Student: The target is a flavin reductase like domain-containing protein from Alphaproteobacteria.

Target sequence: MGTFATGVCVVCARNAYGEAIGMTVNSFSSVSLDPPLVLVCLGEESPRAQAIINAGKFSISMLGETQLGISNHFALPGQGLAGEGMLKDGQSTTPIVPNAASVVECEVETQYPGGDHVILIGRVTHLETNVDVGPLIYYRGAYRKLNGEV

Starting minibinder: GNIRFYSDNEEELVEEVRKELKEMGIEASEKYIRDLAKMILDLKKKYGVSKENIFEAAVTVFMAMQQ

Folding the sequences together gives this model.
Amino acid sequence: MGTFATGVCVVCARNAYGEAIGMTVNSFSSVSLDPPLVLVCLGEESPRAQAIINAGKFSISMLGETQLGISNHFALPGQGLAGEGMLKDGQSTTPIVPNAASVVECEVETQYPGGDHVILIGRVTHLETNVDVGPLIYYRGAYRKLNGEV
Amino acid sequence: GNIRFYSDNEEELVEEVRKELKEMGIEASEKYIRDLAKMILDLKKKYGVSKENIFEAAVTVFMAMQQ
């Protein structure tokens, strides 16, 4: 399935110690517009996934085409702690990636099993789109950007 | 696009989901198929979201994770 192009996102939350954390994922999907629900899948065994769920609030930052460094940082194994200046408070005080192509802030609504992943349902409380920022794309094992319309 | 699920009975929906994934060429474990059917029914019951929309959202993310 390496031929399925996706956007690149960072799911952010505050852990139990109040620290901002992030986790790079390669997709999310809208479930409903009314009520406004989204879906992300997080690795079931990931300590970050548990921290995000336990926080009760999280954000999804859809990265812009120049933000591959942020993607790489939060893709590394470990606790996903933000480096200096990598995250800021969003409108709900949940951490977000500054200058992303778009951001949704969510409350955790519920979760479901999804194989070796947890399917996390978020209720959207805030949305922001930066129309001048092209998305970061992941395709065939590499970061890409949009080139033009066909 | 014209995915349709006719049943709100769990075991019947499991079979409909299995059939649809097979037609799309998606390999999924029996556990995943059953968990997906249960999620579809739960979200439909709680929020009124269409079964087909929930299925499409889940499959989109499932395919993305396989990169």

Tutor: Every structure and outcome here is predicted by a structural model, so the effects are plausible but unmeasured.

Student: The first step is Q66→N in the binder's third helix, where Q66 rests against target M1. What happens?

Tutor: Predicted affinity is about the same, so the starting design remains the parent, the best so far, on which substitutions are made. The shorter amide still reaches M1.

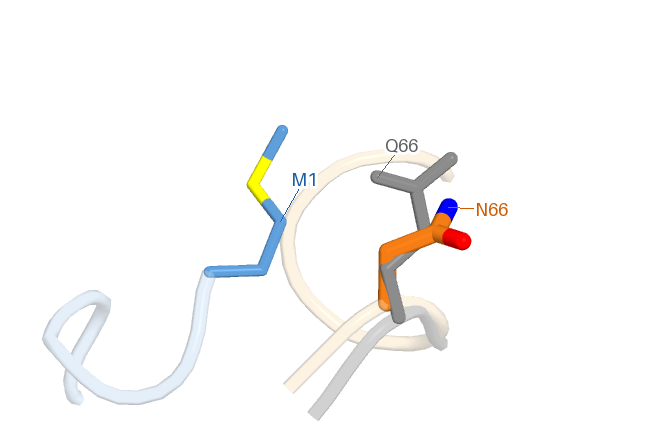
Binder Q66→N beside target M1, with the old side chain gray, the new one orange and the target blue. Only one of the repeated predictions is pictured each time, with dashes for its possible hydrogen bonds; the description keeps to bonds found in a majority of the models.

Student: What about M39→Y? This methionine in the binder's second helix lies against target Y112 and I119.

Tutor: That is a large predicted loss, and the model cannot place the binder reliably. A rigid aromatic ring probably does not fit where flexible methionine does.

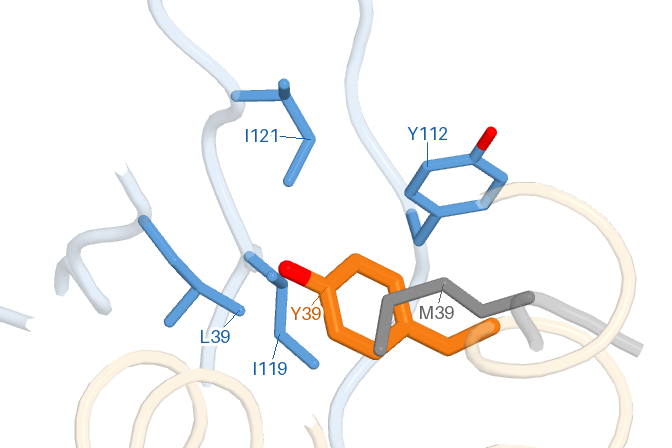
Binder M39→Y, overlaid on the parent's pose, with target L39, Y112, I119 and I121.

Student: And I54→Y, in the third helix, where the isoleucine only grazes target V31?

Tutor: It scores below the parent. The tyrosine finds no lasting contact and the binder shifts. Its N53 and T60 gain contacts, but A57 leaves target V31, M65 leaves target C41, and A64 loses its backbone hydrogen bond to target N26. The extra bulk may disturb how the helix sits.

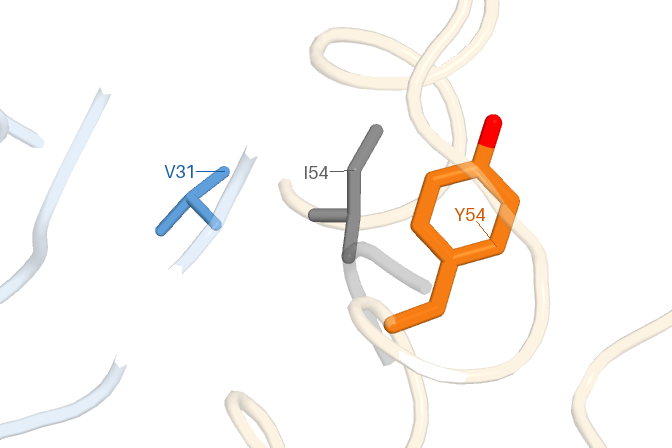
Binder I54→Y near target V31.

Student: Binder I3 is in a loop, without consistent target contact. What does I3→V do?

Tutor: The calculation is essentially indifferent, and the parent stays. Valine also makes no lasting contact, so the lost methyl group probably matters little.

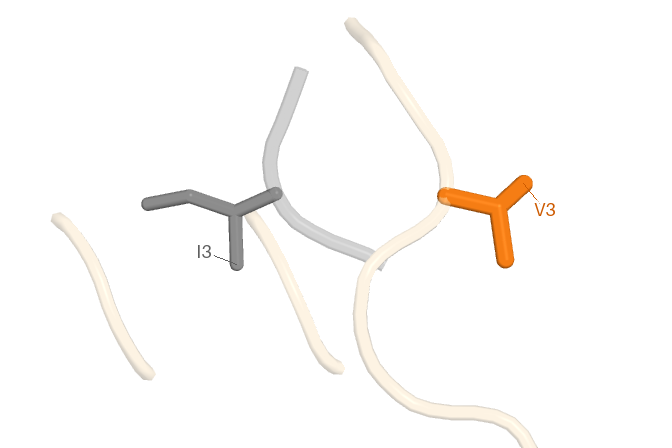
Binder I3→V, with the old binder overlaid on the new pose and no target residue close enough to draw.

Student: Next, M39→I comes with Q67→L. Binder M39 touches target Y112 and I119, while the terminal Q67 touches target G2 and Y138 and hydrogen bonds to the backbone of target F4.

Tutor: This variant is expected to be a much weaker binder, with no dependable placement. Leucine's side chain cannot hydrogen bond, and isoleucine changes the shape facing Y112. Either or both could be responsible.

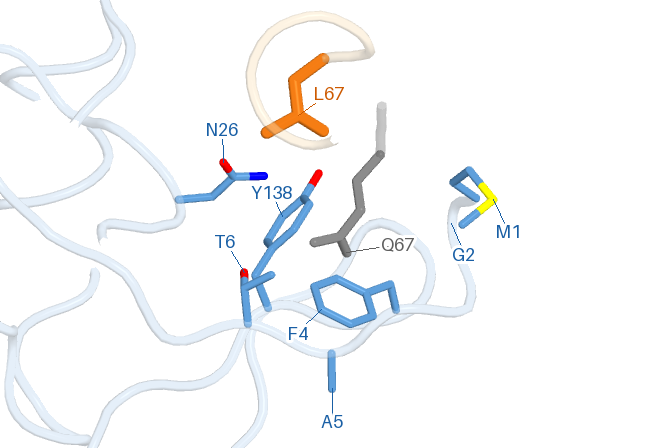
Binder Q67→L, overlaid on the parent's pose, with target residues including G2, F4 and Y138.

Student: How about L43→F with A58→R? Binder L43, in the second helix, sits against target Y112 and I121. Binder A58, in the third, just brushes target L39.

Tutor: The calculation strongly disfavors the pair and leaves the binding position uncertain. Both add bulk against a hydrophobic surface, and arginine adds charge, but their effects cannot be separated.

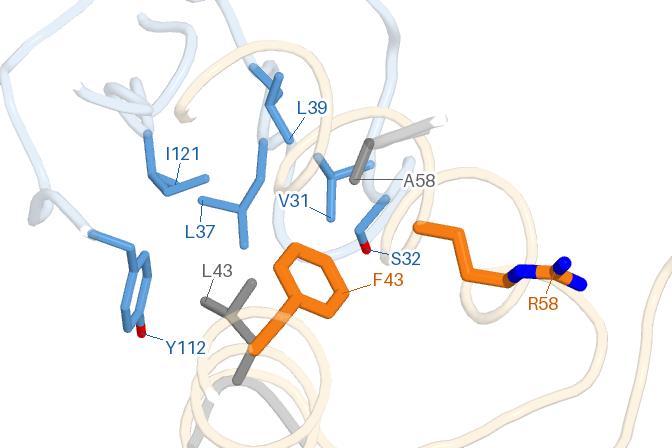
Binder L43→F and A58→R, overlaid on the parent's pose, with target residues including L37, L39, Y112 and I121.

Student: And K31→W, in the second helix, where the lysine hardly reaches target P113?

Tutor: Predicted affinity is far lower. Tryptophan makes no persistent target contact, and binder V49 loses touch with target V31. These small contact changes do not explain so large a drop.

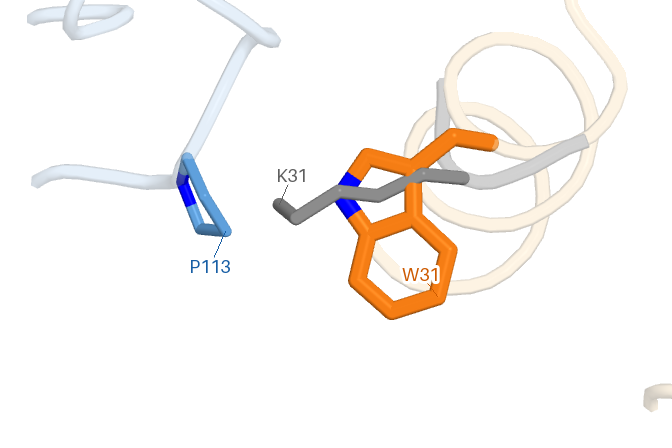
Binder K31→W near target P113.

Student: What of Q67→V, replacing the glutamine that touches target G2 and Y138 and bonds to the target's F4 backbone?

Tutor: It is a predicted loss. Valine only skims target M1, G2 and N26. The hydrogen bond and the Y138 contact are gone, suggesting that glutamine's reach and polar tip both help.

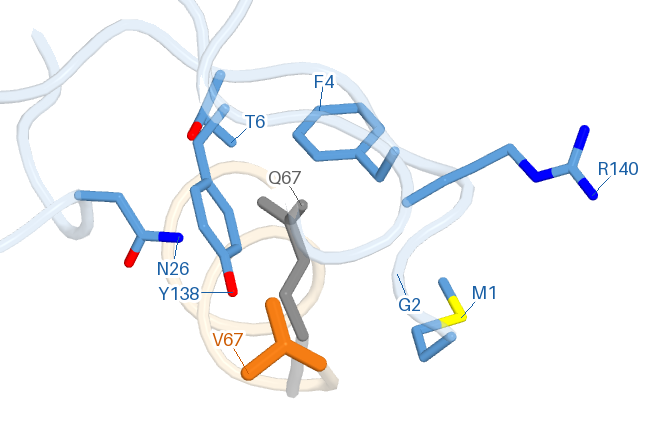
Binder Q67→V with target residues including M1, G2, F4, N26 and Y138.

Student: Now N53→R with T60→N, both in the third helix. Binder N53 lightly touches target V31, and T60 lightly touches target F4 and S29.

Tutor: The pair scores above the parent and replaces it. R53 now lies against V31, while N60 stays at the fringe of F4 and S29. Arginine's longer reach is a plausible reason, though this step cannot divide the credit.

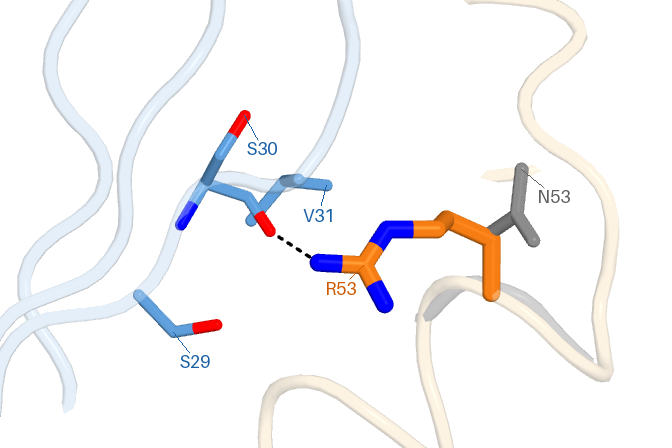
Binder N53→R with target S29, S30 and V31.

Student: On that parent, what does M39→Q do to the position facing target Y112 and I119?

Tutor: It scores far below, and no trustworthy pose emerges. Glutamine is about methionine's size, so the likely trouble is a polar amide against a hydrophobic patch.

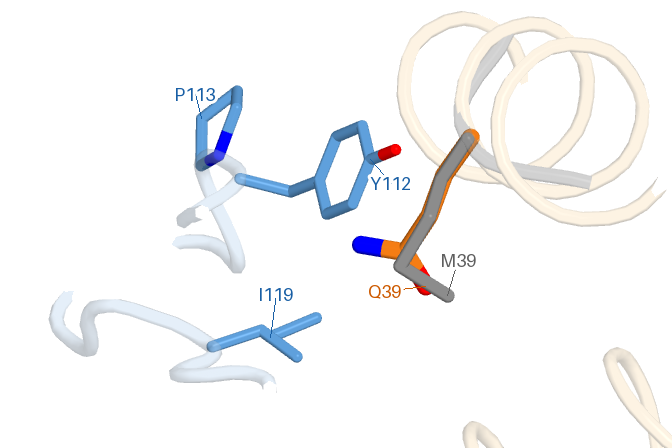
Binder M39→Q, overlaid on the parent's pose, with target Y112, P113 and I119.

Student: Q66→N comes up again. In this parent, Q66 only brushes target M1.

Tutor: This time it is a predicted gain, and it is kept. N66 still hardly meets M1. Elsewhere, binder Y32 meets target G115, binder D35 bonds to that glycine's backbone, and binder V61 reaches target S29. Binder V49 leaves target S32, and the bond from binder A64 to target N26 goes. The benefit may be indirect, and it seems to depend on the parent.

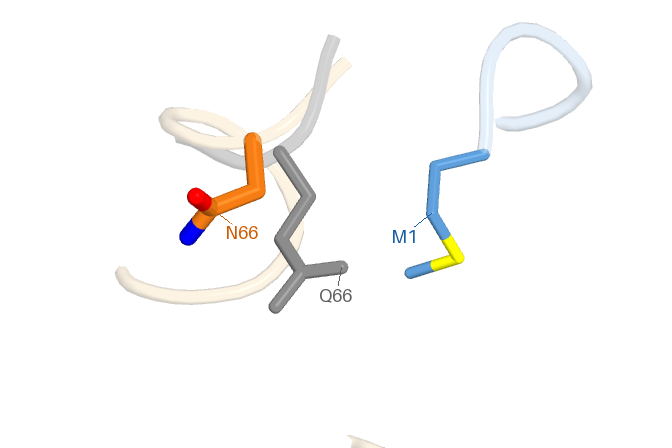
Binder Q66→N beside target M1.

Student: What about D42→E with R53→N? Binder D42, in the second helix, rests on target Y112 and hydrogen bonds to it. R53 now bonds to the backbone of target S30.

Tutor: Predicted affinity falls sharply. E42 keeps both interactions with Y112, while N53 loses the S30 bond and only grazes target V31. That points toward position 53, although the longer acid could also carry a cost.

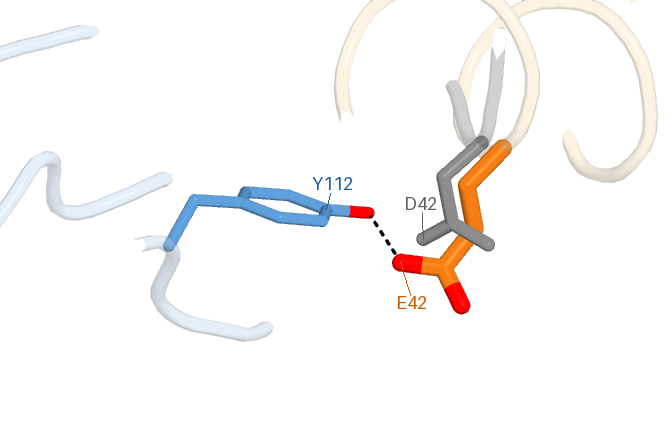
Binder D42→E beside target Y112.

Student: And M39→V? In this parent the methionine contacts target L39, Y112 and I119.

Tutor: The calculation favors it, and it becomes the parent. Valine retains only the Y112 contact, so extra contact here is not the explanation. A compact nonpolar side chain may let the helix settle, consistent with binder K31 and Y32 now lying against the target's G114 and G115 stretch. The earlier isoleucine came with another substitution, so it is no clean comparison.

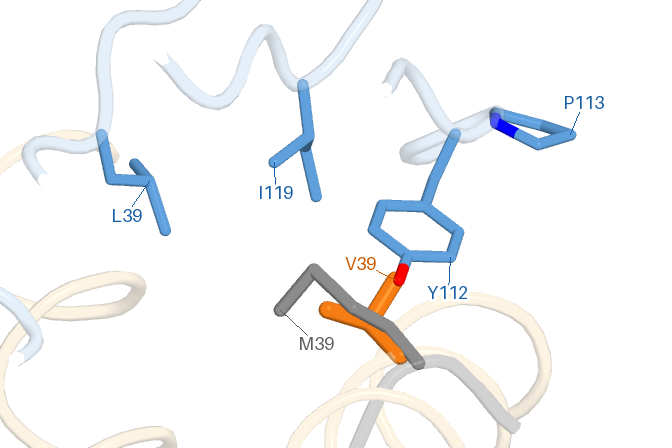
Binder M39→V with target L39, Y112, P113 and I119.

Student: Next is I26→Y with D35→L. Binder I26, in a loop, has no regular target contact. D35, in the second helix, touches target P113 and G114 and bonds to the target's G115 backbone.

Tutor: The variant is expected to be a far weaker binder. Y26 stays clear of the target. L35 touches target Y112, G114, H117 and I119 but cannot make the bond. Binder K31 also loses its bond and contact with G115, and binder Y32 leaves G114. Hydrophobic contact apparently fails to replace this polar network, though Y26 may contribute to the loss.

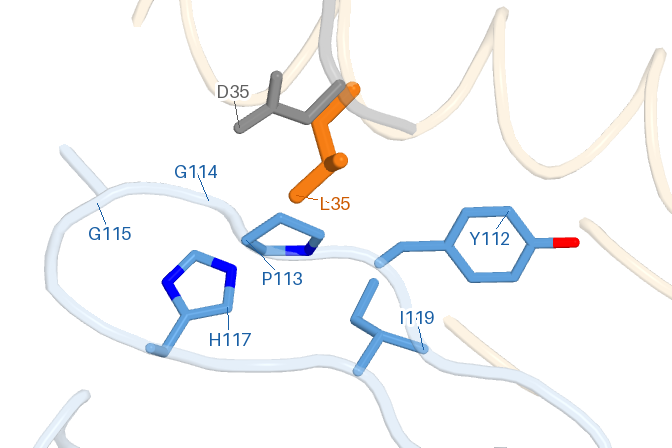
Binder D35→L with target Y112, P113, G114, G115, H117 and I119.

Student: How does V39→N with M65→Q fare? Binder V39 touches target Y112, and M65, in the third helix, lies against target C41 and H117.

Tutor: It is heavily disfavored by the calculation. N39 still meets Y112, but Q65 only skims target V25, N26 and C41. Binder A64 regains its bond to N26, while binder Y32 leaves target G114 and G115. Both substitutions put amides where nonpolar groups sat, a likely cost that cannot be assigned to either alone.

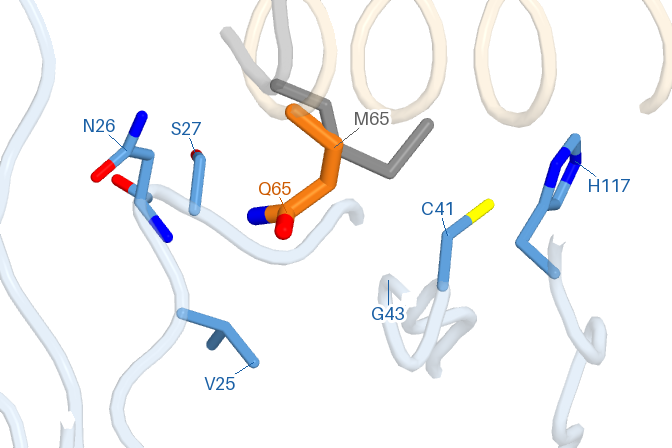
Binder M65→Q with target residues including V25, N26, C41 and H117.

Student: And R53→K, replacing the arginine that bonds to the target's S30 backbone?

Tutor: Predicted affinity hardly changes, and the parent keeps arginine. Lysine gives up the bond and rests against target V31. A long, positively charged side chain may therefore matter more than that particular bond.

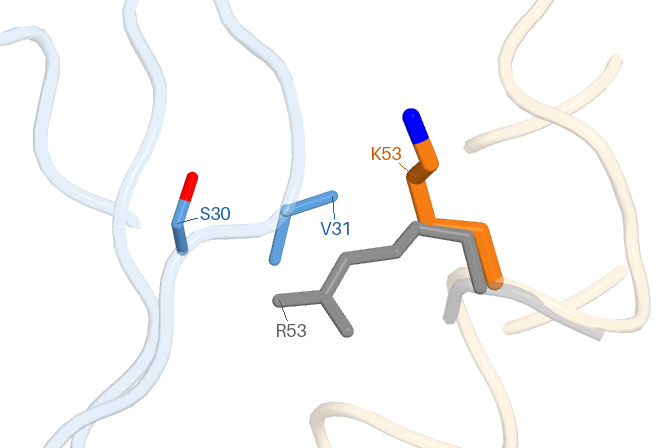
Binder R53→K with target S30 and V31.

Student: Which design is best overall?

Tutor: The one carrying M39→V, N53→R, T60→N and Q66→N. It is expected to be a much stronger binder than the start, and its interface is modelled with confidence.

Final sequence: GNIRFYSDNEEELVEEVRKELKEMGIEASEKYIRDLAKVILDLKKKYGVSKERIFEAAVNVFMAMNQ

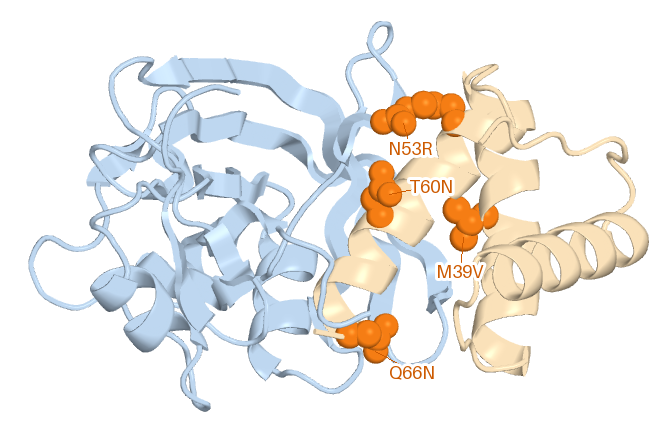
The final complex, with the target pale blue, the binder pale orange and the side chains that differ from the start as orange spheres.

Student: So what does this target want from a binder?

Tutor: The predictions favor nonpolar side chains on its strands, bordered by hydrogen bonds. In the binder's second helix, compact V39 and L43 cover target Y112, with L43 also reaching I121. Binder D42 bonds to Y112 and binder Y47 to target E109. Binder K31 and D35 bond to the target's G115 backbone, with binder Y32 alongside.

Further on, binder V49 and A57 cover target V31, V61 meets target F28, L39 and C41, M63 meets target F4, and M65 meets target C41 and H117. Some of these positions are never varied, so their preferences are untested. The calculation favors arginine or lysine at binder 53, and glutamine at 67 for the F4 backbone. Asparagine at 66 helps only in the later parent, and the effect of N60 is never isolated.

The predictions argue against tyrosine or glutamine at binder 39, large aromatics at 31 and 54, and valine at 67. With less certainty, since the evidence comes from paired substitutions, they also discourage extra bulk at 43 and 58, leucine at 35 and an amide at 65.